# Side-chain swaps in a minibinder against TRIM60

The target is the B30.2/SPRY domain of human tripartite motif-containing protein 60 (TRIM60). The site spans strands and loops bearing aromatic, aliphatic and basic side chains.

Target sequence: FSLPPQYSGLDRIIKPFQVDVILDLNTAHPQLLVSEDRKAVRYERKKRNICYDPRRFYVCPAVLGSQRFSSGRHYWEVEVGNKPKWILGVCQDCLLRNWQDQPSVLGGFWAIGRYMKSGYVASGPKTTQLLPVVKPSKIGIFLDYELGDLSFYNMNDRSILYTFNDCFTEAVWPYFYTGTDSEPLKICSVSDSE

Starting binder, 89 residues: GQKELALKILIPSAKDPIFALQVMDRLDEAKELLEKGDIEEFIEIMKDLLYAAVVYAKYQDPNFKMEDVNVDSFTEEDLKEILEAVLKQ

Predicted complex (target, then binder):
């Protein structure tokens, strides 16, 4: 007989910093449908008839979280389910919303993702292949702004998927890319357990 | 001509392969739409990508002019040729 040793270790460290991330409709690509509670997003081929906004993505089906981080420790969880394609992380200012403006922006984007042929990868000048033992369906994301650490956890087995060590010099926002399949990304609510 | 320049700016020299794959994901969708006969949507996606690429080219080279690539002048056949050329890369 043994205690389930993993059941409280990581959670005790990261859950106190959990923030209630919600999606920012004004940044959402016109083909993304965001739920009324701003917690879920999915791709639809039909474009929404919405006004132009310079903060909005127009090429890739992506959206930002509303929370702006420039200090402190922050944690959020995203259900990726069985999606064949997704990217999650943080990015600096709206220049990342148009990926074609890349020279100043590539140093301002920190993300991991799943891409069908490439499996699981981390962003950067060199693509880093990730090899999770348990297929992740829920991703935990922990930002320590002062230390420059952004860590990604497979919440299915509490293993670490990847950690960025960098120097954040500007504010960052949560980043969500859905791909062009119709399966949703869902942000886990902080108040689910109440 | 304009098609060759469009190809040059549409295939970004992105340092981050994840961003490059996002572009290819949208191009794969354009191909699917074309094969299904959804021509208006195919044209829309291709023009959105080309417009974004023109913006990027101007950012990289201040001497690049928006009129060097007139996205609205591309015909359906021009866009099909561009798509095929990019997907063969």
């Amino acid at each position: 007989f043994s205690l389930p040793p993993q059941y409280s270790g990581l959670d005790r460290i990261i859950k106190p910093f959990q923030v209630d991330v919600i999606l920012d409709l004004n940044t959402a690509h016109p083909q993304l449908l965001v739920s009324e509670d701003r917690k879920a997003v999915r791709y639809e081929r039909k474009k929404r008839n919405i006004c132009y906004d310079p903060r909005r993505f127009y090429v890739c089906p992506a959206v930002l979280g509303s929370q702006r981080f420039s200090s402190g420790r922050h944690y959020w969880e995203v259900e990726v389910g069985n999606k064949p394609k997704w990217i999650l992380g943080v990015c600096q200012d709206c220049l990342l919303r148009n990926w074609q403006d890349q020279p100043s922006v590539l140093g301002g984007f920190w993300a991991i993702g799943r891409y069908m042929k490439s499996g699981y990868v981390a962003s950067g000048p060199k693509t880093t292949q990730l090899l999770p033992v348990v297929k992740p369906s829920k991703i935990g994301i922990f930002l320590d702004y002062e230390l420059g650490d952004l860590s990604f956890y497979n919440m299915n087995d509490r293993s670490i998927l990847y950690t960025f060590n960098d120097c954040f010099t500007e504010a960052v926002w949560p980043y969500f890319y859905t791909g062009t399949d119709s399966e949703p990304l869902k942000i886990c609510s902080v108040s689910d357990s109440e | 001509g304009q098609k060759e320049l469009a190809l040059k700016i549409l295939i970004p020299s992105a340092k981050d392969p994840i961003f490059a794959l996002q572009v290819m994901d949208r191009l794969d969708e354009a191909k699917e739409l074309l094969e299904k006969g959804d021509i208006e949507e195919f044209i829309e996606i291709m023009k959105d990508l080309l417009y974004a690429a023109v913006v990027y080219a101007k950012y990289q080279d201040p001497n690049f002019k928006m009129e060097d690539v007139n996205v609205d002048s591309f015909t359906e056949e021009d866009l099909k040729e561009i798509l095929e050329a990019v997907l063969k890369q």

None of these binders has been made or assayed, so all structures and outcomes are predictions. Each round alters the incumbent, the best design so far.

## Round 1: I18E and Q22V

Q: What follows from I18E in a binder loop and Q22V in helix 2?

A: Predicted affinity is lower. Binder Ile18 originally rests against target Ile87 and Ser123, while binder Gln22 hydrogen-bonds to target Tyr175. Valine's side chain cannot make that bond, though the variant has no reliable pose to show a cause.

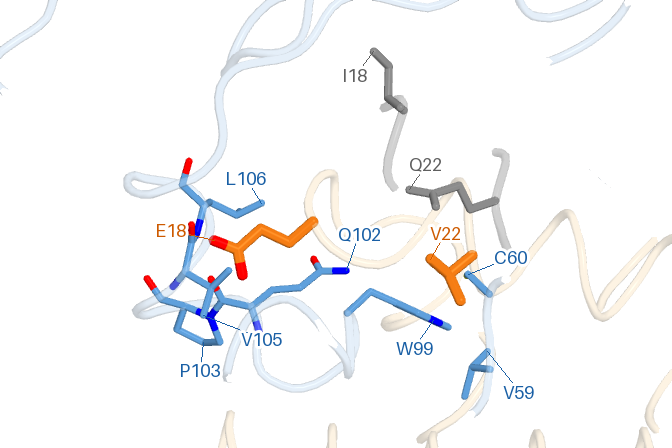
I18E and Q22V overlaid on the earlier pose near target Val59 and Trp99, with old side chains gray, new ones orange and target residues blue. Throughout, dashed lines are the polar contacts of just the one model drawn; the text follows the consensus of the predictions, so the two can differ.

## Round 2: P12E and D28E

Q: How do P12E in helix 1 and D28E in helix 2 fare?

A: The calculation disfavors them and leaves the pose uncertain. Binder Pro12 lies against target Trp99, whose ring may suit glutamate poorly. Binder Asp28 starts without a steady partner.

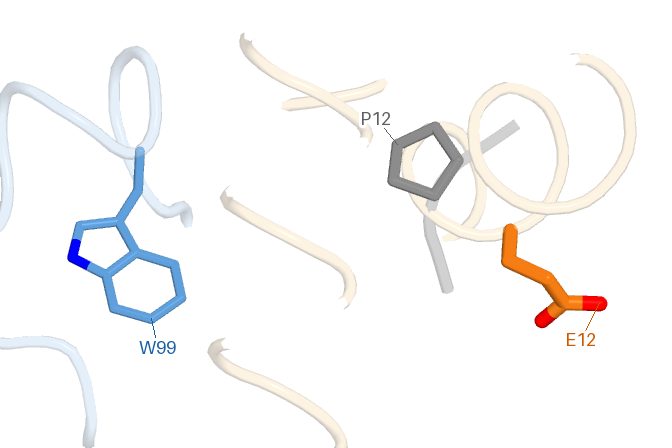
P12E beside target Trp99.

## Round 3: D16A and A52K

Q: What about the loop swap D16A with A52K in helix 3?

A: Predicted binding is reduced. Binder Asp16 only grazes the target, whereas binder Ala52 sits against target Val59. Lysine may crowd that spot, but its placement is unresolved.

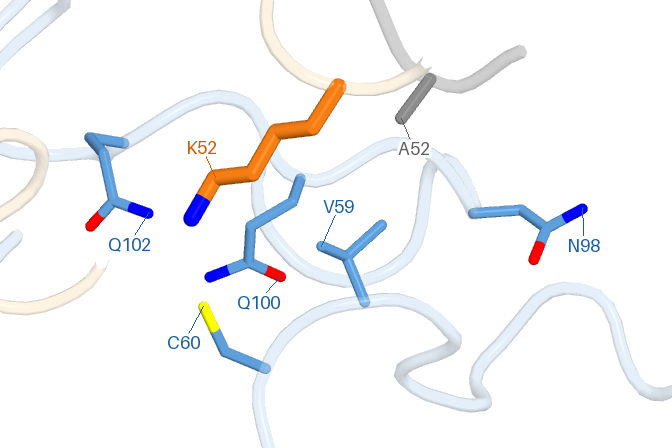
A52K near target Val59 and Cys60.

## Round 4: R26K and E41R

Q: What do R26K in helix 2 and E41R in helix 3 do?

A: They are predicted to weaken binding. Binder Arg26 hydrogen-bonds to target Gln31 and the Val59 backbone, and binder Glu41 forms a salt bridge with target Arg45. No dependable pose emerges, but lysine may miss those bonds, and the charge reversal could repel Arg45.

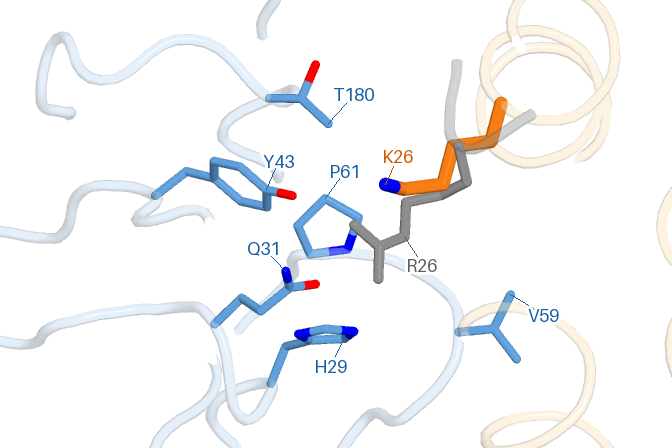
R26K near target Gln31 and Val59.

## Round 5: L21F and D25R

Q: How does helix 2 take L21F and D25R?

A: The pair is predicted to be damaging. Binder Leu21 contacts target Tyr115, while binder Asp25 pairs with target Lys85 and hydrogen-bonds to target Tyr177. Arginine plausibly turns attraction into repulsion, although the new geometry is uncertain.

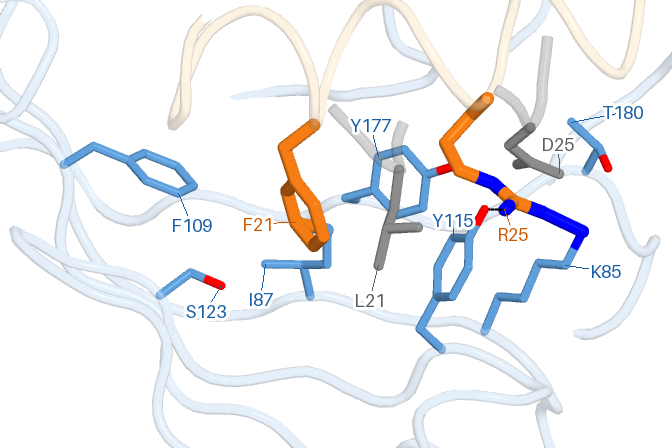
D25R and L21F near target Lys85, Tyr115 and Tyr177.

## Round 6: P17L and E29I

Q: What happens with the loop swap P17L and E29I in helix 2?

A: Predicted affinity is lower. Binder Pro17 brushes target Gly124 and Thr127, and binder Glu29 hydrogen-bonds to target Tyr43. The variant cannot be placed reliably; a looser loop or the loss of that bond could be responsible.

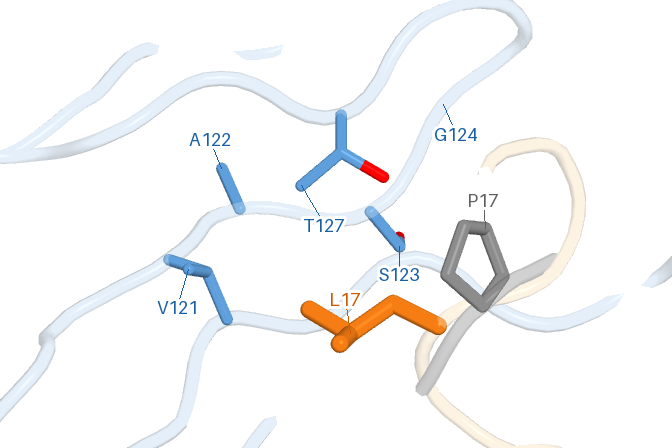
P17L near target Ser123, Gly124 and Thr127.

## Round 7: P17L and E41R

Q: And if P17L accompanies E41R?

A: This is also disfavored by the calculation, with no settled pose. The binder gives up proline's rigidity and the Glu41 bridge to target Arg45. Neither swap appears alone, so their costs cannot be separated.

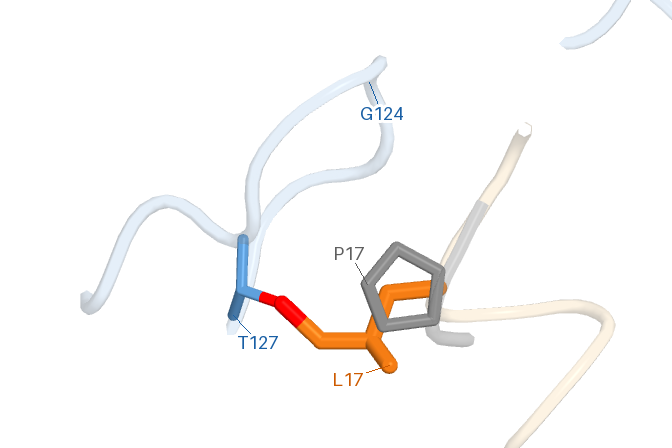
P17L beside target Gly124 and Thr127.

## Round 8: I18R and F19E

Q: How do the neighboring loop swaps I18R and F19E fare?

A: Predicted binding is reduced. Binder Ile18 meets target Ile87, and binder Phe19 lies against target Trp99 and Leu106. The new contacts are unknown, but glutamate seems a poor replacement for a ring among nonpolar neighbors.

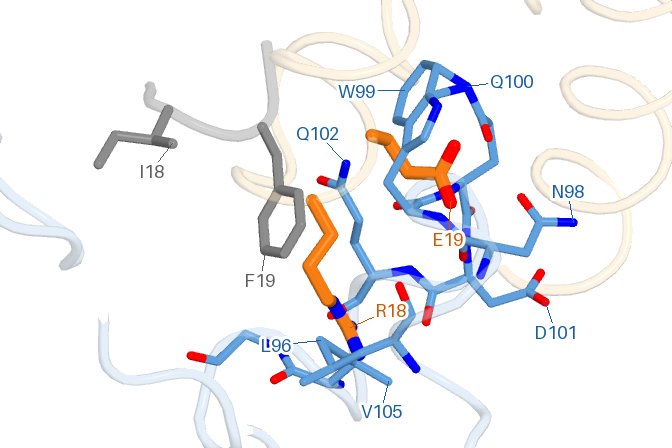
I18R and F19E overlaid on the earlier pose near target Trp99 and Leu106.

## Round 9: L21I and Q22M

Q: What comes of L21I and Q22M in helix 2?

A: Predicted binding is essentially unchanged, so the incumbent stays. In a shifted pose, binder Ile21 keeps target Tyr115 and adds Ile87 and Tyr177. Binder Met22 retains glutamine's packing against target Cys60, Ile87 and Tyr177 but loses the Tyr175 hydrogen bond. Gains and losses may cancel.

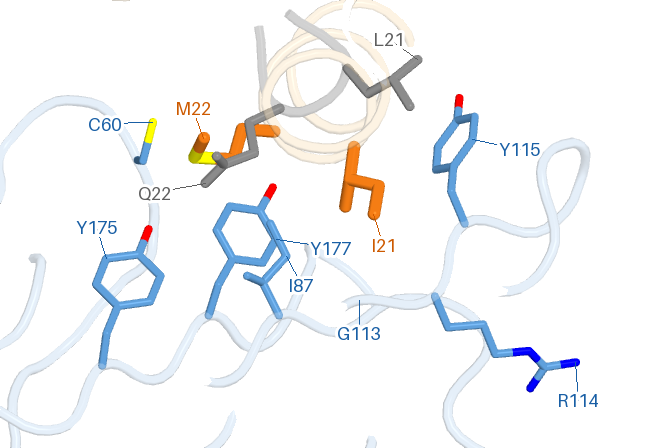
Q22M and L21I among target Cys60, Ile87 and Tyr177.

## Round 10: L10R and I18V

Q: What about L10R in helix 1 with I18V?

A: They are predicted to be tolerated, without gain, and the starting design remains the incumbent. Binder position 10 stays peripheral. As the pose shifts, the smaller binder Val18 keeps target Ser123 and trades Ile87 for Val121, perhaps an even exchange.

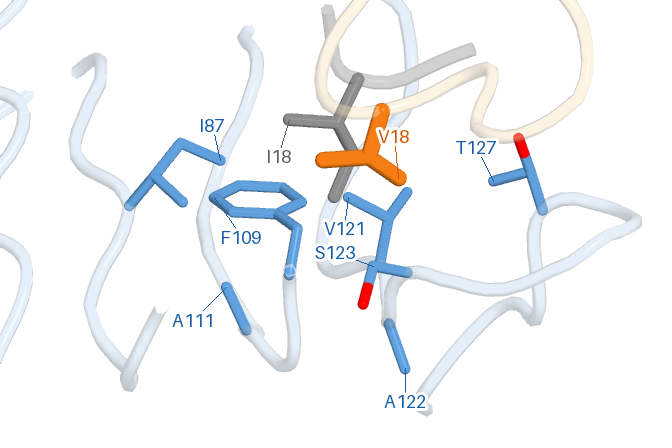
I18V near target Ile87, Val121 and Ser123.

## Round 11: F19L and K36E

Q: What do the loop swap F19L and K36E in helix 2 do?

A: Predicted binding is improved, and both enter the incumbent. Binder Lys36 sits near the like-charged target Arg45, whereas Glu36 forms a salt bridge with it. Binder Leu19 keeps target Trp99 but loses Leu106, and binder Asp25 and Asp28 gain hydrogen bonds to target Thr180 and Tyr115, respectively. Charge matching is a plausible contributor, though neither swap is isolated.

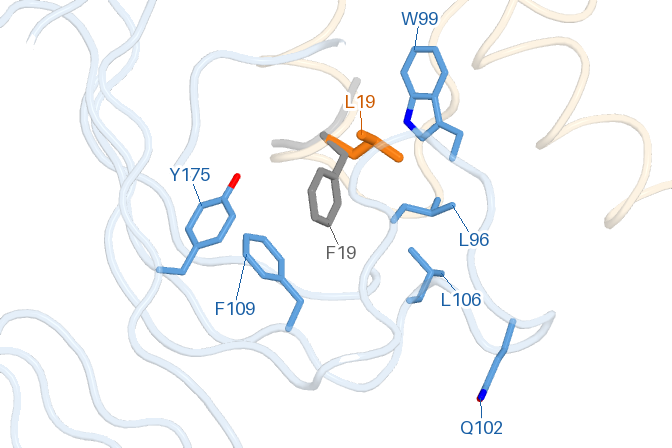
F19L near target Trp99 and Leu106.

## Round 12: E29D and Y59K

Q: How does E29D fare alongside Y59K in helix 3?

A: The pair is predicted to weaken binding. The incumbent's Glu29 bonds to target Tyr43 and Arg45 and touches Thr180. Aspartate, apparently too short, keeps only Thr180. Binder position 59 loses its faint contact with target Asp101.

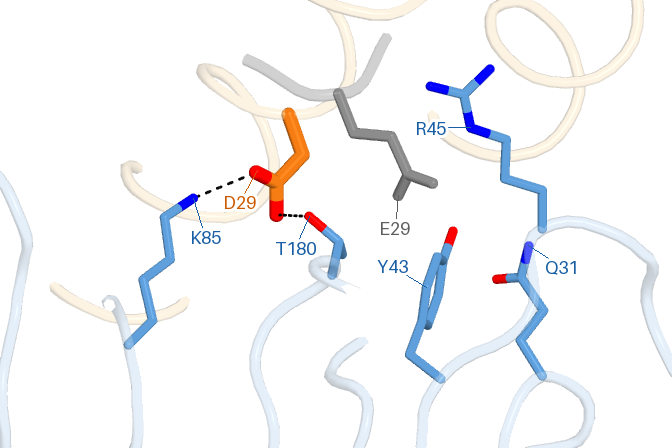
E29D near target Tyr43, Arg45 and Thr180.

## Round 13: L19Y and Q22S

Q: What follows from L19Y and Q22S?

A: Predicted affinity is lower. Binder Tyr19 leaves target Trp99 for Asp101 and Pro103. Binder Ser22 loses target Ile87 and the Tyr175 hydrogen bond, suggesting that serine underfills this space.

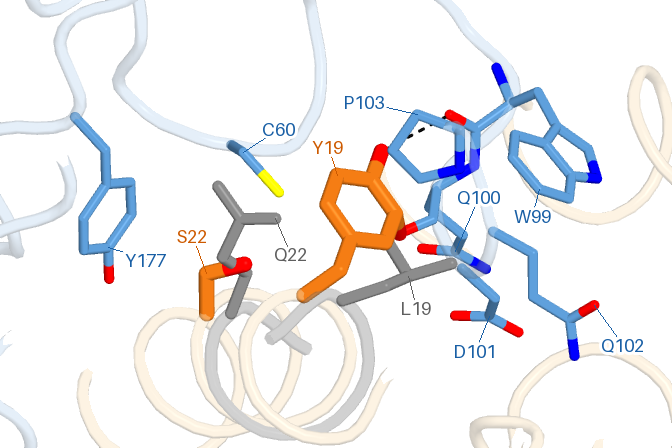
Q22S and L19Y near target Cys60, Trp99 and Pro103.

## Round 14: K15R and Y59E

Q: What happens with K15R in helix 1 and Y59E?

A: Predicted binding is about the same, and neither is kept. Both binder positions at most skim the target before and after, which may explain the indifference, although binder Leu19 loses contact with target Trp99.

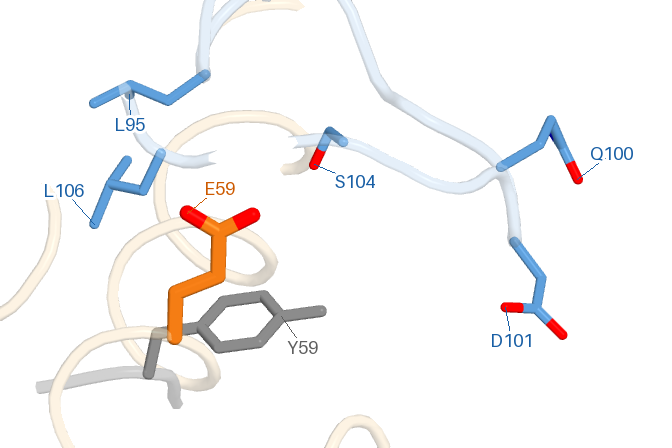
Y59E near target Asp101 and Ser104.

## Round 15: D28P and A52E

Q: How do helices 2 and 3 take D28P and A52E?

A: The swaps are predicted to be severely damaging. The incumbent's Asp28 hydrogen-bonds to target Tyr115, and its Ala52 nestles against target Val59 and Trp99. With no trustworthy pose, helix distortion by proline and burial of glutamate's charge remain conjectures.

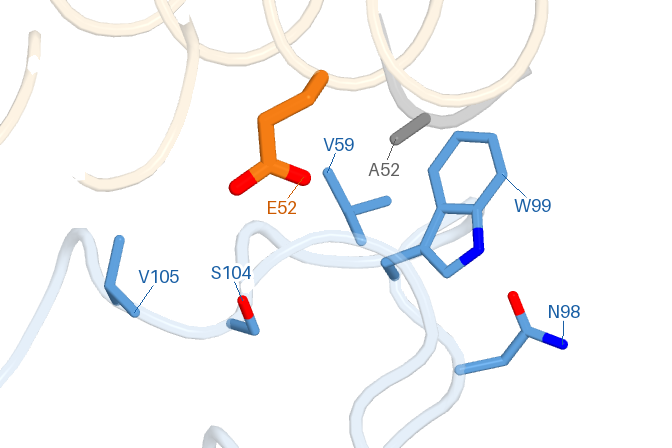
A52E near target Val59 and Trp99.

## Round 16: I18R and E29Y

Q: What comes of I18R with E29Y?

A: Predicted affinity is much higher, making this the incumbent. The pose shifts: binder Arg18 keeps target Phe109 and reaches Leu106, leaving isoleucine's other partners, while binder Pro17 gains a backbone hydrogen bond to target Ser123. Binder Tyr29 keeps glutamate's contacts with target Tyr43 and Thr180 and replaces the Arg45 salt bridge with a hydrogen bond. Since I18R also appears in round 8, its value may depend on the surrounding swaps.

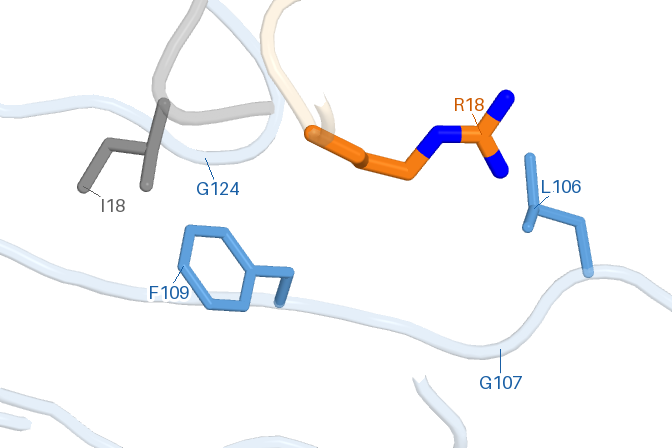
I18R near target Leu106 and Phe109, with the old binder overlaid on the new pose.

## Round 17: L33F and Y51L

Q: What about L33F in helix 2 and Y51L in helix 3?

A: The calculation strongly disfavors them and yields no clear pose. Binder Leu33 hardly reaches target Arg45, while binder Tyr51 leans on target Trp99. Added bulk or lost aromatic packing could be the cause.

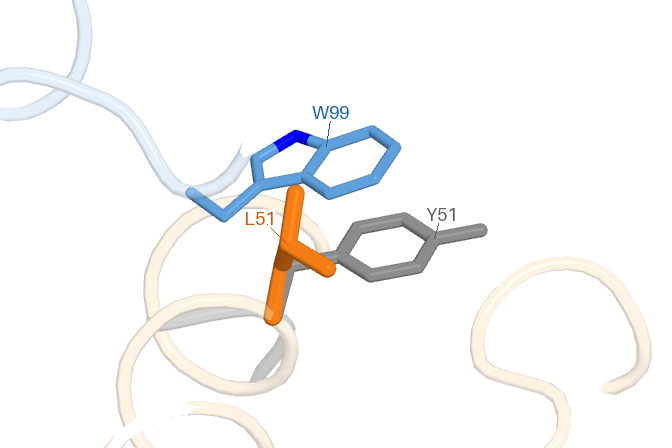
Y51L overlaid on the earlier pose beside target Trp99.

## Round 18: M24F and D25L

Q: What do M24F and D25L in helix 2 do?

A: Predicted binding is greatly reduced. Binder Met24 and Asp25 both touch target Tyr115, and leucine cannot reproduce aspartate's bonds to target Lys85 and Tyr177. Phenylalanine may also crowd the site, but the arrangement is unresolved.

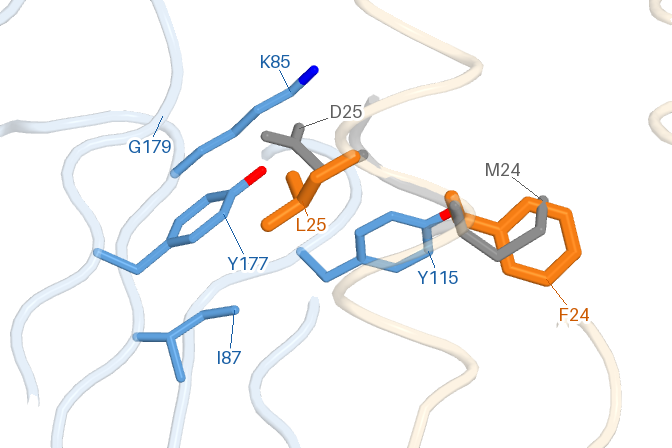
D25L and M24F overlaid on the earlier pose near target Lys85, Tyr115 and Tyr177.

## The design with I18R, F19L, E29Y and K36E

The best design comes from round 16, with predicted affinity far higher than at the start.

Final sequence: GQKELALKILIPSAKDPRLALQVMDRLDYAKELLEEGDIEEFIEIMKDLLYAAVVYAKYQDPNFKMEDVNVDSFTEEDLKEILEAVLKQ

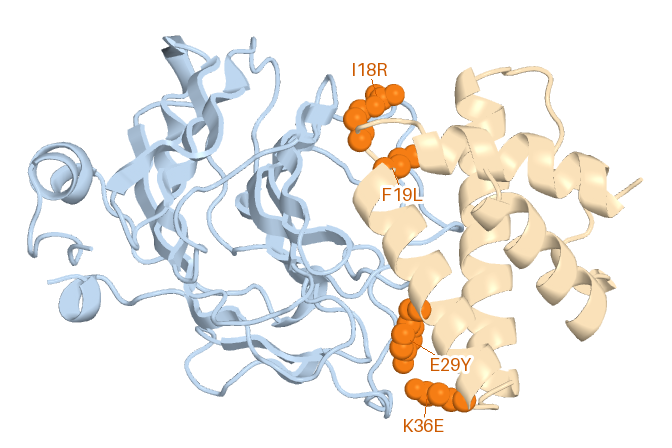
The final complex, with the target pale blue, the binder pale orange and side chains differing from the start as orange spheres.

## What this target wants

The predictions favor an interface centered on binder helix 2: aliphatic packing at position 21, glutamine or methionine at 22 against target Cys60 and Tyr177, aspartate at 25 facing target Lys85, and a long hydrogen-bonding side chain at 29 reaching target Tyr43 and Arg45. They also favor acidic binder residues around target Arg45.

In the best model, the binder loop's Arg18 lies along target Leu106 and Phe109, and its Leu19 meets target Leu95 and Leu96. Binder Tyr51, Val55, Tyr56 and Tyr59 cover the target surface around Leu95, Trp99 and Leu106.

Disfavored variants include those that remove the binder's acid at 25, reverse the charge at 41, shorten 22 or 29, add charge at 52, place proline at 28 or lose the ring at 51. Every swap comes in a pair, so these preferences for single positions remain inferences.